# An antibody Fv against ferrous iron transport protein A

An arginine on a β-strand, close to an aspartate in the adjoining loop, marked the site studied here on ferrous iron transport protein A from Comamonadaceae. Beside this charged pair lay a stretch rich in alanine, glycine and proline. All structures and outcomes below came from computer predictions of the interface, and none was measured.

Target: MRIHPEPLTTPSAAESSLSDLDVGVVGVVTRLQMPDAAAERGRVARLLELGFLPGETVRVLARGPAGGEPLAVRVGDATFALRSHEAQHVRVARLGDIHR

Starting Fv: VH: DVQLQESGPSLVKPSQTLSLTCSVTGDTINQPSWSWIRKFPGNRLEYMGYVGLFGNTTYNPSLKSRISITRDTSKNQYYLDLNSVTTEDTATYYCANVNLEYWGQGTLVTVSA VL: DIVLTQSPATLSVTPGNSVSLSCRASQSVIWILHWYQQKSHESPRLLIKFTSQLVSGIPSRFSGSGSGTDFTLSINSVETEDFGMYFCQQDLFTPRTFGGGTKLEIK

This is the structural model for those sequences.
Amino acid sequence: MRIHPEPLTTPSAAESSLSDLDVGVVGVVTRLQMPDAAAERGRVARLLELGFLPGETVRVLARGPAGGEPLAVRVGDATFALRSHEAQHVRVARLGDIHR
Amino acid sequence: DVQLQESGPSLVKPSQTLSLTCSVTGDTINQPSWSWIRKFPGNRLEYMGYVGLFGNTTYNPSLKSRISITRDTSKNQYYLDLNSVTTEDTATYYCANVNLEYWGQGTLVTVSA
Amino acid sequence: DIVLTQSPATLSVTPGNSVSLSCRASQSVIWILHWYQQKSHESPRLLIKFTSQLVSGIPSRFSGSGSGTDFTLSINSVETEDFGMYFCQQDLFTPRTFGGGTKLEIK
């Protein structure tokens, strides 16, 4: 039997939200933060469908012209316009900090 | 920052597979993934697809199942295979990083009997 | 697919004069729209990203503006090295698409 009992995350590198990632810095998704409110769980499900999966590379490409929102976020070769509170559900570690 | 160079045959016969190599040099630490783009006669550009850090791919639906993009990370080489070509695939082919900031010089591939 | 319509197709200008190139998207791309220059026998060169962000090393005579569906690339005091093709590219919708181009040529 094949079991993959992995913890959701490891604290081997500094973890932050995608919304705090400096523009241009490549991150790797560590996990999605589950919201308390049931209405917000649909937003996390949508992020998973868009490709924000643990192990995937992401980066903030630009911040919006007024107020710093929305964020232009790249995952794979796709770009999404996310508000900061949406991006906060995506937890990341910087690729340069993941040394093995 | 990074340099890209396409290589491969300049002439391919119809129904054959067009195969190109992108060789990447320079500082790739923040460049985990790579794309192919082509420019047809008449100046129309078409984004073809992408290969990510872990070998995952996405392709322009216009190419359907004819396209394959692969990588050999140990060589910093990225490969385009386009199957069953016709004269309509005659174009200049470019590789680029995923953000389309760094481009190779391009290679003209002619599909002709 | 998102269609980007560039106009005019050809723009003839005397060096020293200023020009504006138009890109219109079939649906709103918010501000996720980029501009490239391509001279004969060269690869595309990114000039402007995200509507108005000038790429490092690009002369300040280039600027970009717009939002939603209507975007403009402006070149103040065109120089002889500026002649060539200009393409807009939208980066919000899959597949990523390019405009048909505007040829900037000497008058």

Numbering is sequential along each chain. Binder residues carry the prefix VH or VL, and unprefixed residues belong to the target.

In the starting model, that arginine, R74, formed a salt bridge with VL D91 and a hydrogen bond with VH N99. The aspartate, D77, met VH Y47, Y50, T58 and V98, while VL W31 and F50 covered the surface around A62 and A72. This Fv was the first working design.

## VH N30R/Y50N with VL L92H

In terms of predicted binding, this variant was a long step backward from the working design, and it had no reliable pose. VH N30 had hydrogen-bonded to R59 through backbone, VH Y50 had rested on G76 and D77, and VL L92 had grazed T79 and A81. Removing the CDR-H2 ring or bringing an arginine near R59 may have been costly.

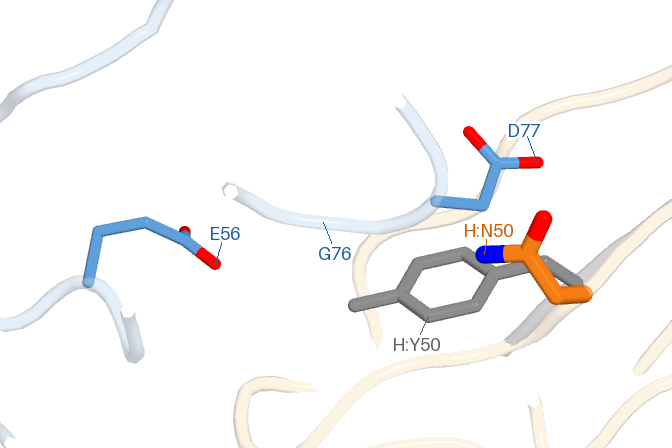
VH Y50N overlaid on the earlier pose near E56, G76 and D77, with the old side chain gray, the new one orange and target residues blue. The close-ups each come from a single predicted structure, whose polar contacts are dashed; the description keeps to bonds found in a majority of the models.

## VH S33N/N99D with VL W31Y/V55A

When these mutations were introduced, predicted binding improved. In CDR-H3, VH D99 replaced a neutral hydrogen bond to R74 with salt bridges to both R59 and R74. In CDR-L1, tryptophan had only packed against the target, whereas VL Y31 lay along A62 to P65 and P70 and also hydrogen-bonded to the backbone of A62, G64, P70 and A72. Small residues leave backbone accessible, which plausibly suited a ring with a polar tip.

VH N33 brushed T57 and G76, VL position 55 stayed out of contact, and the unchanged VH F54 reached P5. The credit could not be divided, and all four mutations entered the working design.

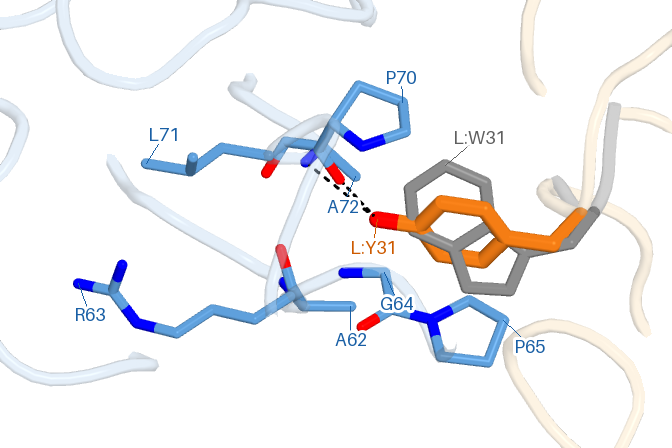
VL W31Y beside the target's A62 to P65 and P70 to A72.

## VH F54Y/T58K with VL Y31F

The computed complex of this variant bound less well than the working design. VH K58 gained a salt bridge to D77, and VH Y54 extended its packing from P5 to I3. VL F31, however, lacked the hydroxyl and lost the backbone hydrogen bonds, along with packing on A62. That loss probably outweighed the gains, although it was not tested alone.

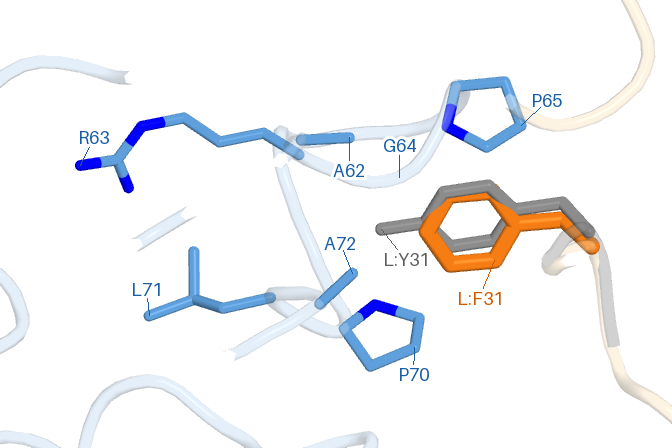
VL Y31F with A62, G64, P70 and A72.

## VH I29L with VL Y31H/F50Y/D91G

These mutations, placed in the working design, shifted predicted binding sharply for the worse and left the pose uncertain. VH I29 had made no lasting contact, but the VL positions all had. Histidine is shorter than VL Y31, VL F50Y brought a hydroxyl to the nonpolar L61, A62 and A72, and VL D91G deleted a carboxylate paired with R74. Any of these could have contributed.

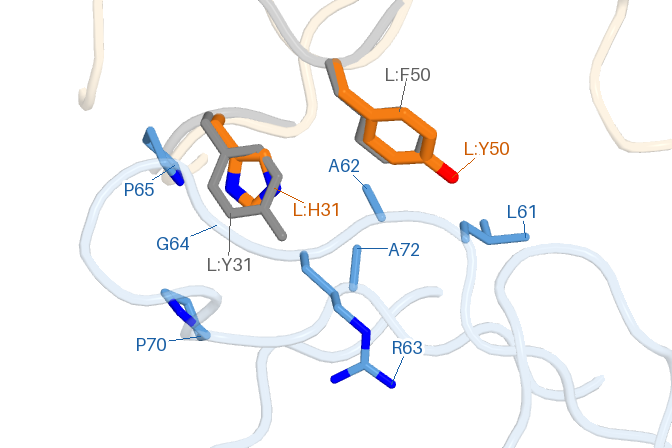
VL Y31H/F50Y superimposed on the earlier pose near L61, A62, P70 and A72.

## VH V98Y/D99Y with VL I30H

Following these mutations, the Fv was expected to bind much more weakly, and no dependable complex emerged. VH V98 had packed on R74 and D77, and VL I30 on P70. Adjacent tyrosines may have crowded CDR-H3, while removing the charge with which VH D99 engaged R59 and R74.

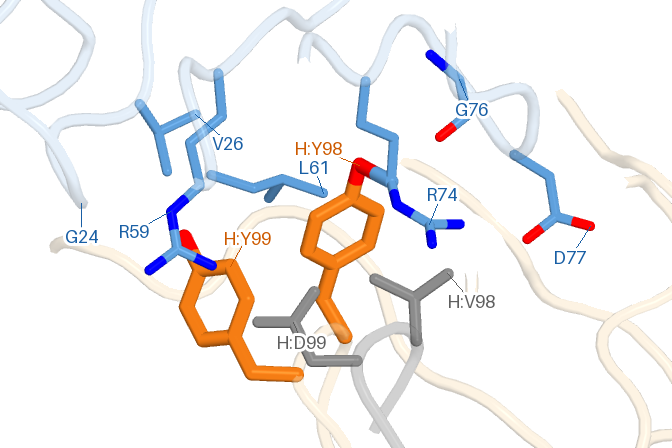
VH V98Y/D99Y near R59, R74 and D77.

## VH Y50W/L53I with VL F50L/D91A

This variant's modelled grip was far looser than before, and its placement was doubtful. It enlarged the VH ring on G76 and D77, reshaped the leucine touching L95, and removed the VL ring from L61, A62 and A72. Alanine at VL 91 could not pair with R74, a likely liability among several.

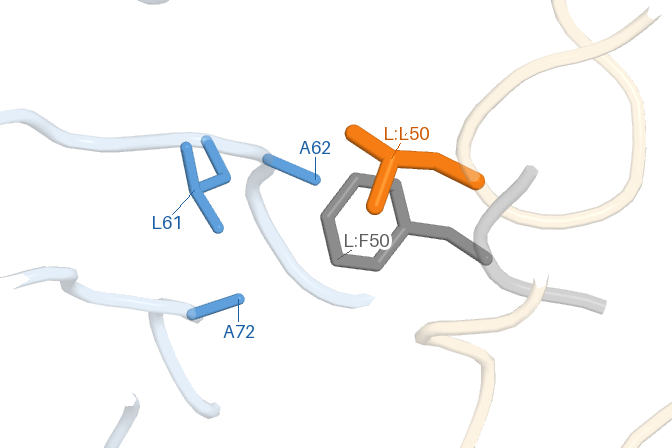
VL F50L beside L61, A62 and A72.

## VH N33E/T58Y/V98G

For predicted binding, this combination was a major setback, with no trustworthy pose. VH T58 and V98 had both packed on D77, and the mutations made one bulky and stripped the other of its side chain. VH N33E placed a negative charge at a position bordering G76, perhaps too close to D77.

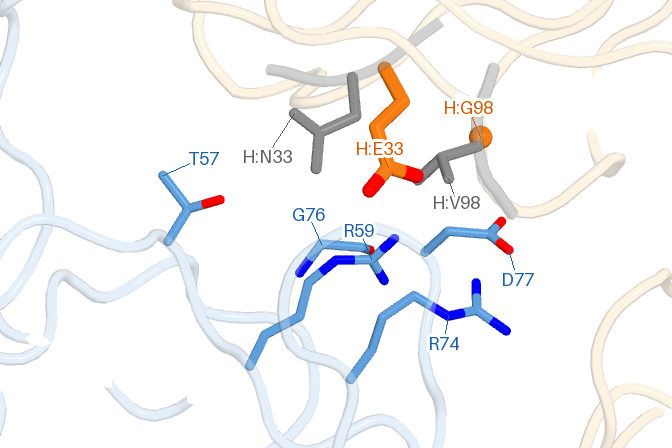
VH V98G/N33E with T57, R74, G76 and D77.

## VH F54Y with VL I32F/F50L

With these mutations introduced, predicted binding was greatly weakened and the pose could not be established. VH F54 had touched P5 at the periphery. VL I32 and F50 had shared A72, reaching also to T79 and to L61 and A62, respectively. Enlarging one while shrinking the other may have spoiled their joint fit.

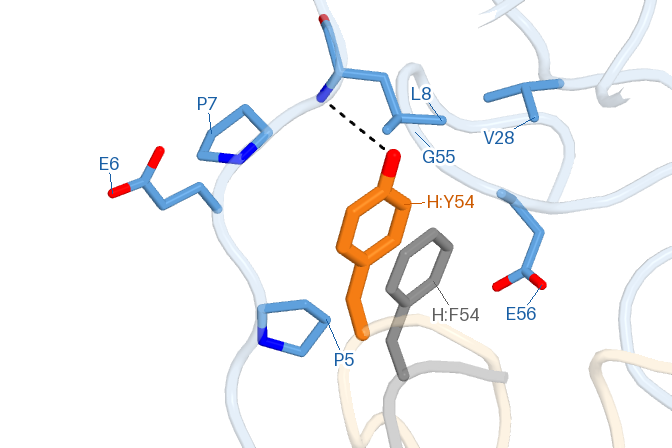
VH F54Y near P5, G55 and E56.

## VH P32N

The VH P32N variant bound better in the prediction. The CDR-H1 proline had packed on V26, whereas asparagine made no steady contact, and VH T58 also eased away from D77. The contacts did not explain the gain, though releasing proline's backbone constraint may have helped the loop settle. The mutation was carried forward.

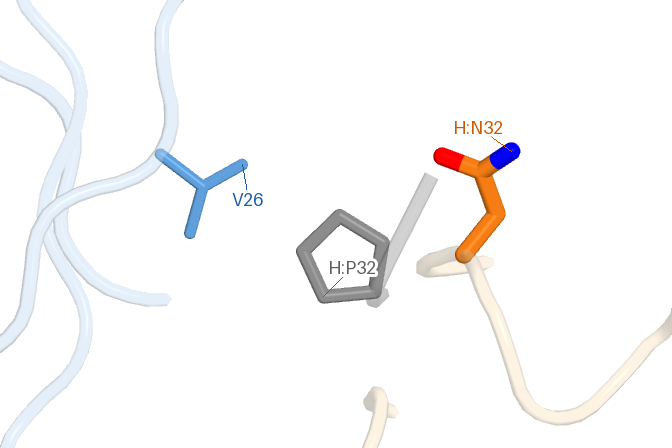
VH P32N next to V26.

## VH Q31S/N56K/T58N

Placed in the working design, this set shifted predicted binding favorably. VH position 31 remained out of contact. In CDR-H2, VH K56 formed a salt bridge with E56 where asparagine had found no partner, and VH N58 turned a glancing contact with D77 into a hydrogen bond. A cation and a hydrogen-bond donor both suit carboxylates, so either or both may have helped. All three mutations joined the working design.

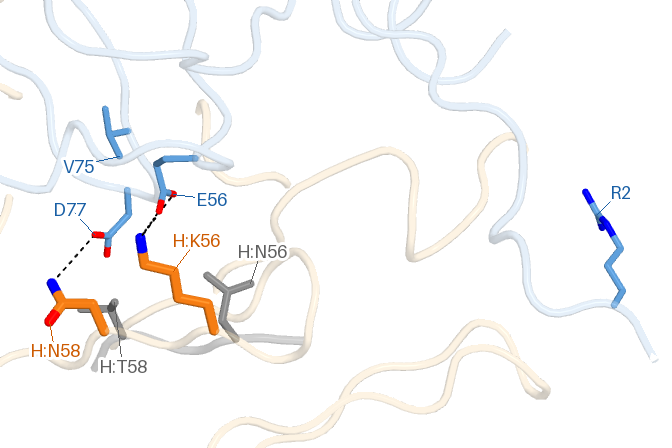
VH N56K/T58N with E56 and D77.

## VL I32A

Following VL I32A, the Fv was predicted to bind far more weakly. Isoleucine had packed on A72 and T79, and alanine held neither. New packing of VL Y31 on A72 and a further hydrogen bond from VL D91 to T79 did not compensate. As a lone mutation, it suggested that the isoleucine filled an important space over the strands.

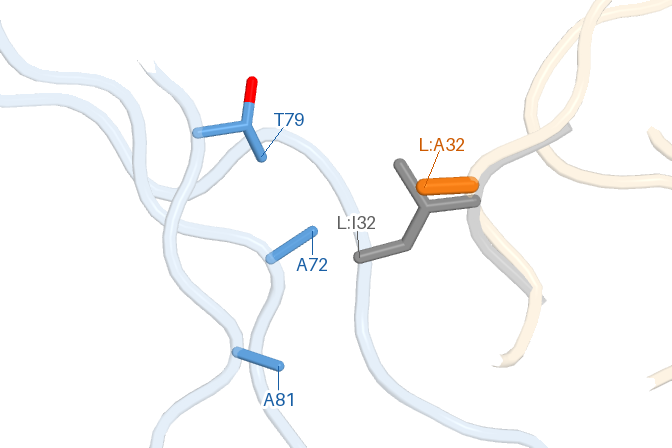
VL I32A beside A72, T79 and A81.

## VH N33Y/Y50H/L53S with VL I32E

The expected grip of this variant was much looser, and it found no convincing pose. VH N33 and L53 had only skimmed G76 and T57, respectively, but VH Y50 and VL I32 had provided real packing. Histidine offered less surface to G76 and D77, and glutamate probably suited the uncharged A72 and T79 poorly.

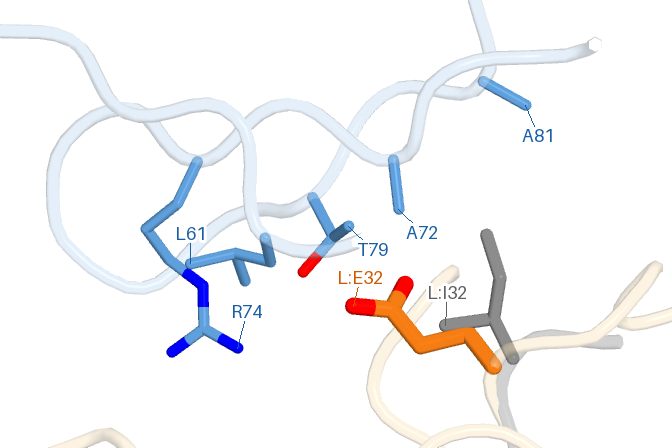
VL I32E laid onto the earlier pose near A72, R74 and T79.

## VH N58V with VL I30V/I32F/D91E

In predicted binding, this variant fell far behind the working design. VL F32 extended its packing to F80 and A81, VL E91 kept the R74 salt bridge and engaged T79, and VL V30 still met P70. Elsewhere, VH N33 and Y50 gained hydrogen bonds to the backbone of G76 and D77, respectively, and VH L53 packed on T57.

Against this, VH V58 could not hydrogen-bond to D77, and VL Y31 lost its packing on R63. These losses hardly explained so large a decline, but the longer VL side chains may have strained the fit.

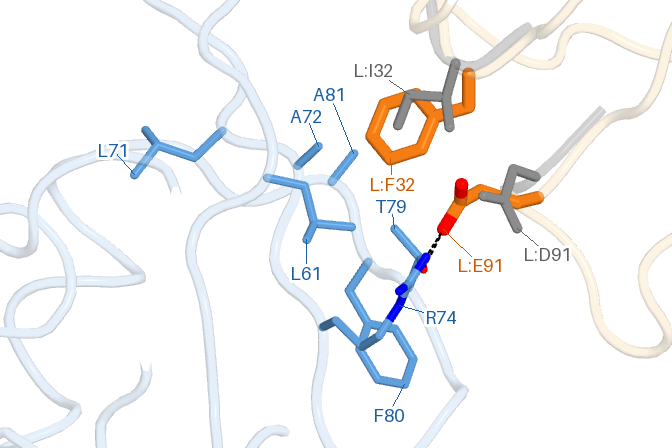
VL I32F/D91E with A72, R74, T79, F80 and A81.

## VH Y50I/D99P with VL I32P

Introducing these mutations severely weakened predicted binding and left no credible pose. They removed the ring on G76 and D77, the carboxylate between R59 and R74, and the isoleucine on A72 and T79. The prolines may also have distorted their loops.

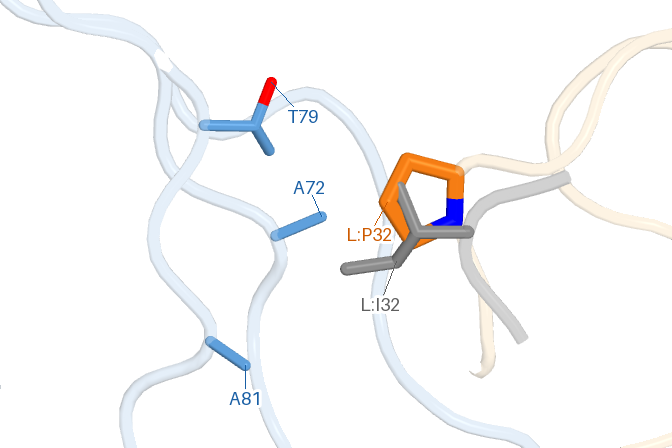
VL I32P overlaid on the earlier pose beside A72, T79 and A81.

## VH N33Y

The VH N33Y variant bound far worse, according to the model. Where asparagine had just brushed G76, tyrosine packed on it and hydrogen-bonded to T57, and VH F54 regained P5. However, VH N58 lost its hydrogen bond to D77. The large ring may have unsettled the fit around that loop, at a cost its own contacts could not repay.

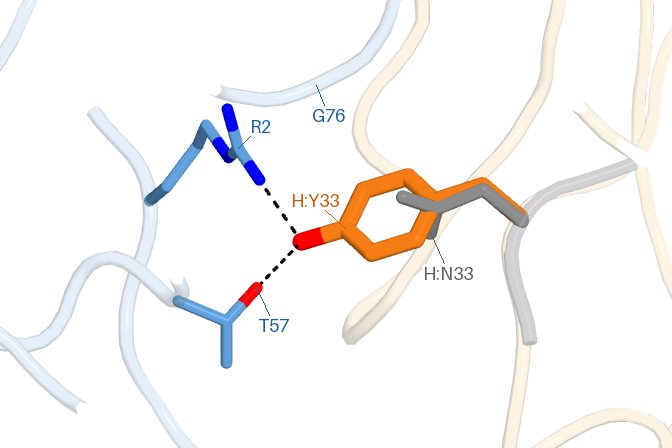
VH N33Y with R2, T57 and G76.

## VH N58H with VL F50L/R96H

This set moved predicted binding steeply downward, and the pose was unresolved. VL R96 had sat close to the like-charged R74, so histidine might have relieved some repulsion. Any benefit was hidden in a variant that also replaced the VH N58 partner of D77 and the VL F50 ring on L61, A62 and A72.

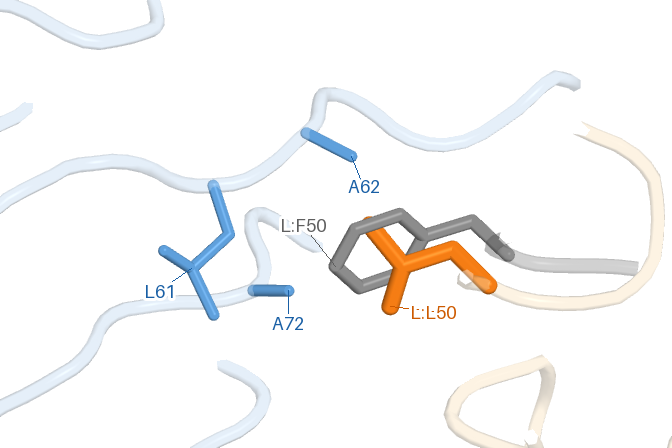
VL F50L near L61, A62 and A72.

## VH K56Y/V98L with VL F50Y

After these mutations, computed binding was much weaker, without a well-defined complex. Tyrosine could not reproduce the salt bridge of VH K56 to E56, and leucine added bulk where VH V98 met D77. The VL Y50 hydroxyl may have been unwelcome on the nonpolar patch, though the effects were inseparable.

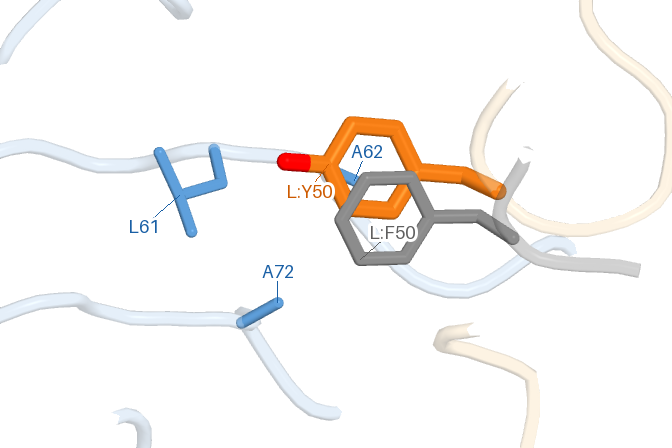
VL F50Y with L61, A62 and A72.

## VH N33Y with VL Y31G/I32V/L92I

This variant's predicted hold was far looser than the working design's, and its orientation was unclear. VH N33Y had already been costly alone. Glycine also removed the ring and hydroxyl that VL Y31 had presented to the A62 to P70 region, and valine shortened the side chain on A72 and T79. VL L92 had been marginal, lightly touching T79 and A81.

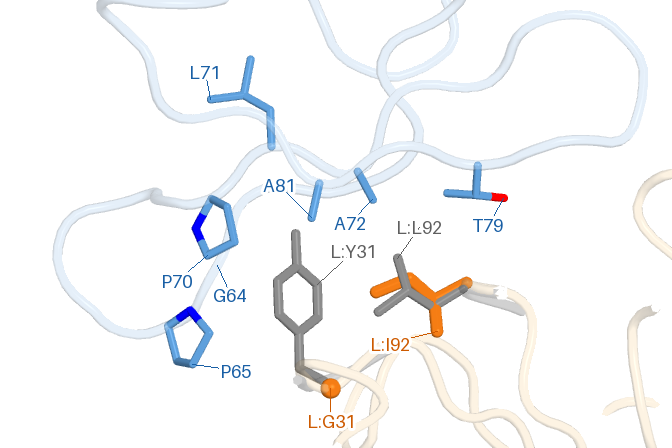
VL Y31G/L92I superimposed on the earlier pose near G64, P70, T79 and A81.

## What the target asked of a binder

The best design carried VH Q31S/P32N/S33N/N56K/T58N/N99D and VL W31Y/V55A. It was predicted to bind far better than the starting Fv, with a confidently modelled interface.

Final Fv: VH: DVQLQESGPSLVKPSQTLSLTCSVTGDTINSNNWSWIRKFPGNRLEYMGYVGLFGKTNYNPSLKSRISITRDTSKNQYYLDLNSVTTEDTATYYCANVDLEYWGQGTLVTVSA VL: DIVLTQSPATLSVTPGNSVSLSCRASQSVIYILHWYQQKSHESPRLLIKFTSQLASGIPSRFSGSGSGTDFTLSINSVETEDFGMYFCQQDLFTPRTFGGGTKLEIK

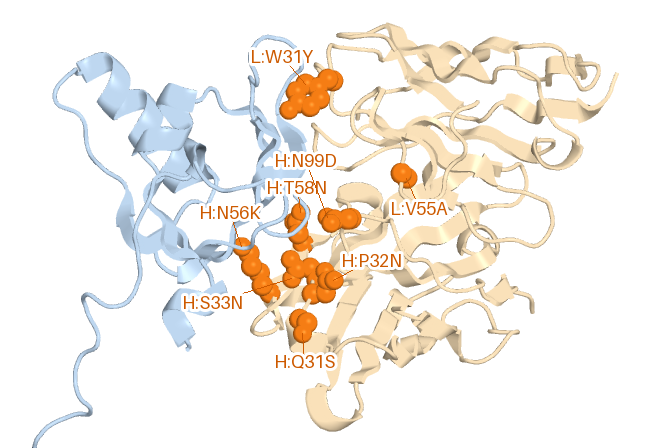
The final complex, with the target pale blue, the binder pale orange and side chains that differ from the start as orange spheres.

The predictions favored matching each charged patch: aspartates at VH 99 and VL 91 for R59 and R74, lysine at VH 56 for E56, and hydrogen-bonding side chains at VH 47 and 58 for D77, supported by packing from VH Y50 and V98. On the uncharged surface, they favored tyrosine at VL 31 to reach exposed backbone, with VL I30, I32 and F50 covering P70, A72, T79 and L61. Most of these preferences were inferred from combined mutations.

The clearest things to avoid, each tested alone, were shrinking VL I32 to alanine and enlarging VH N33 to tyrosine. Variants that removed either aspartate or replaced VL Y31, VL F50 or VH Y50 also fared worse. Added contacts were no guarantee of better predicted binding, which appeared to depend on side chains of the right size and charge fitting together.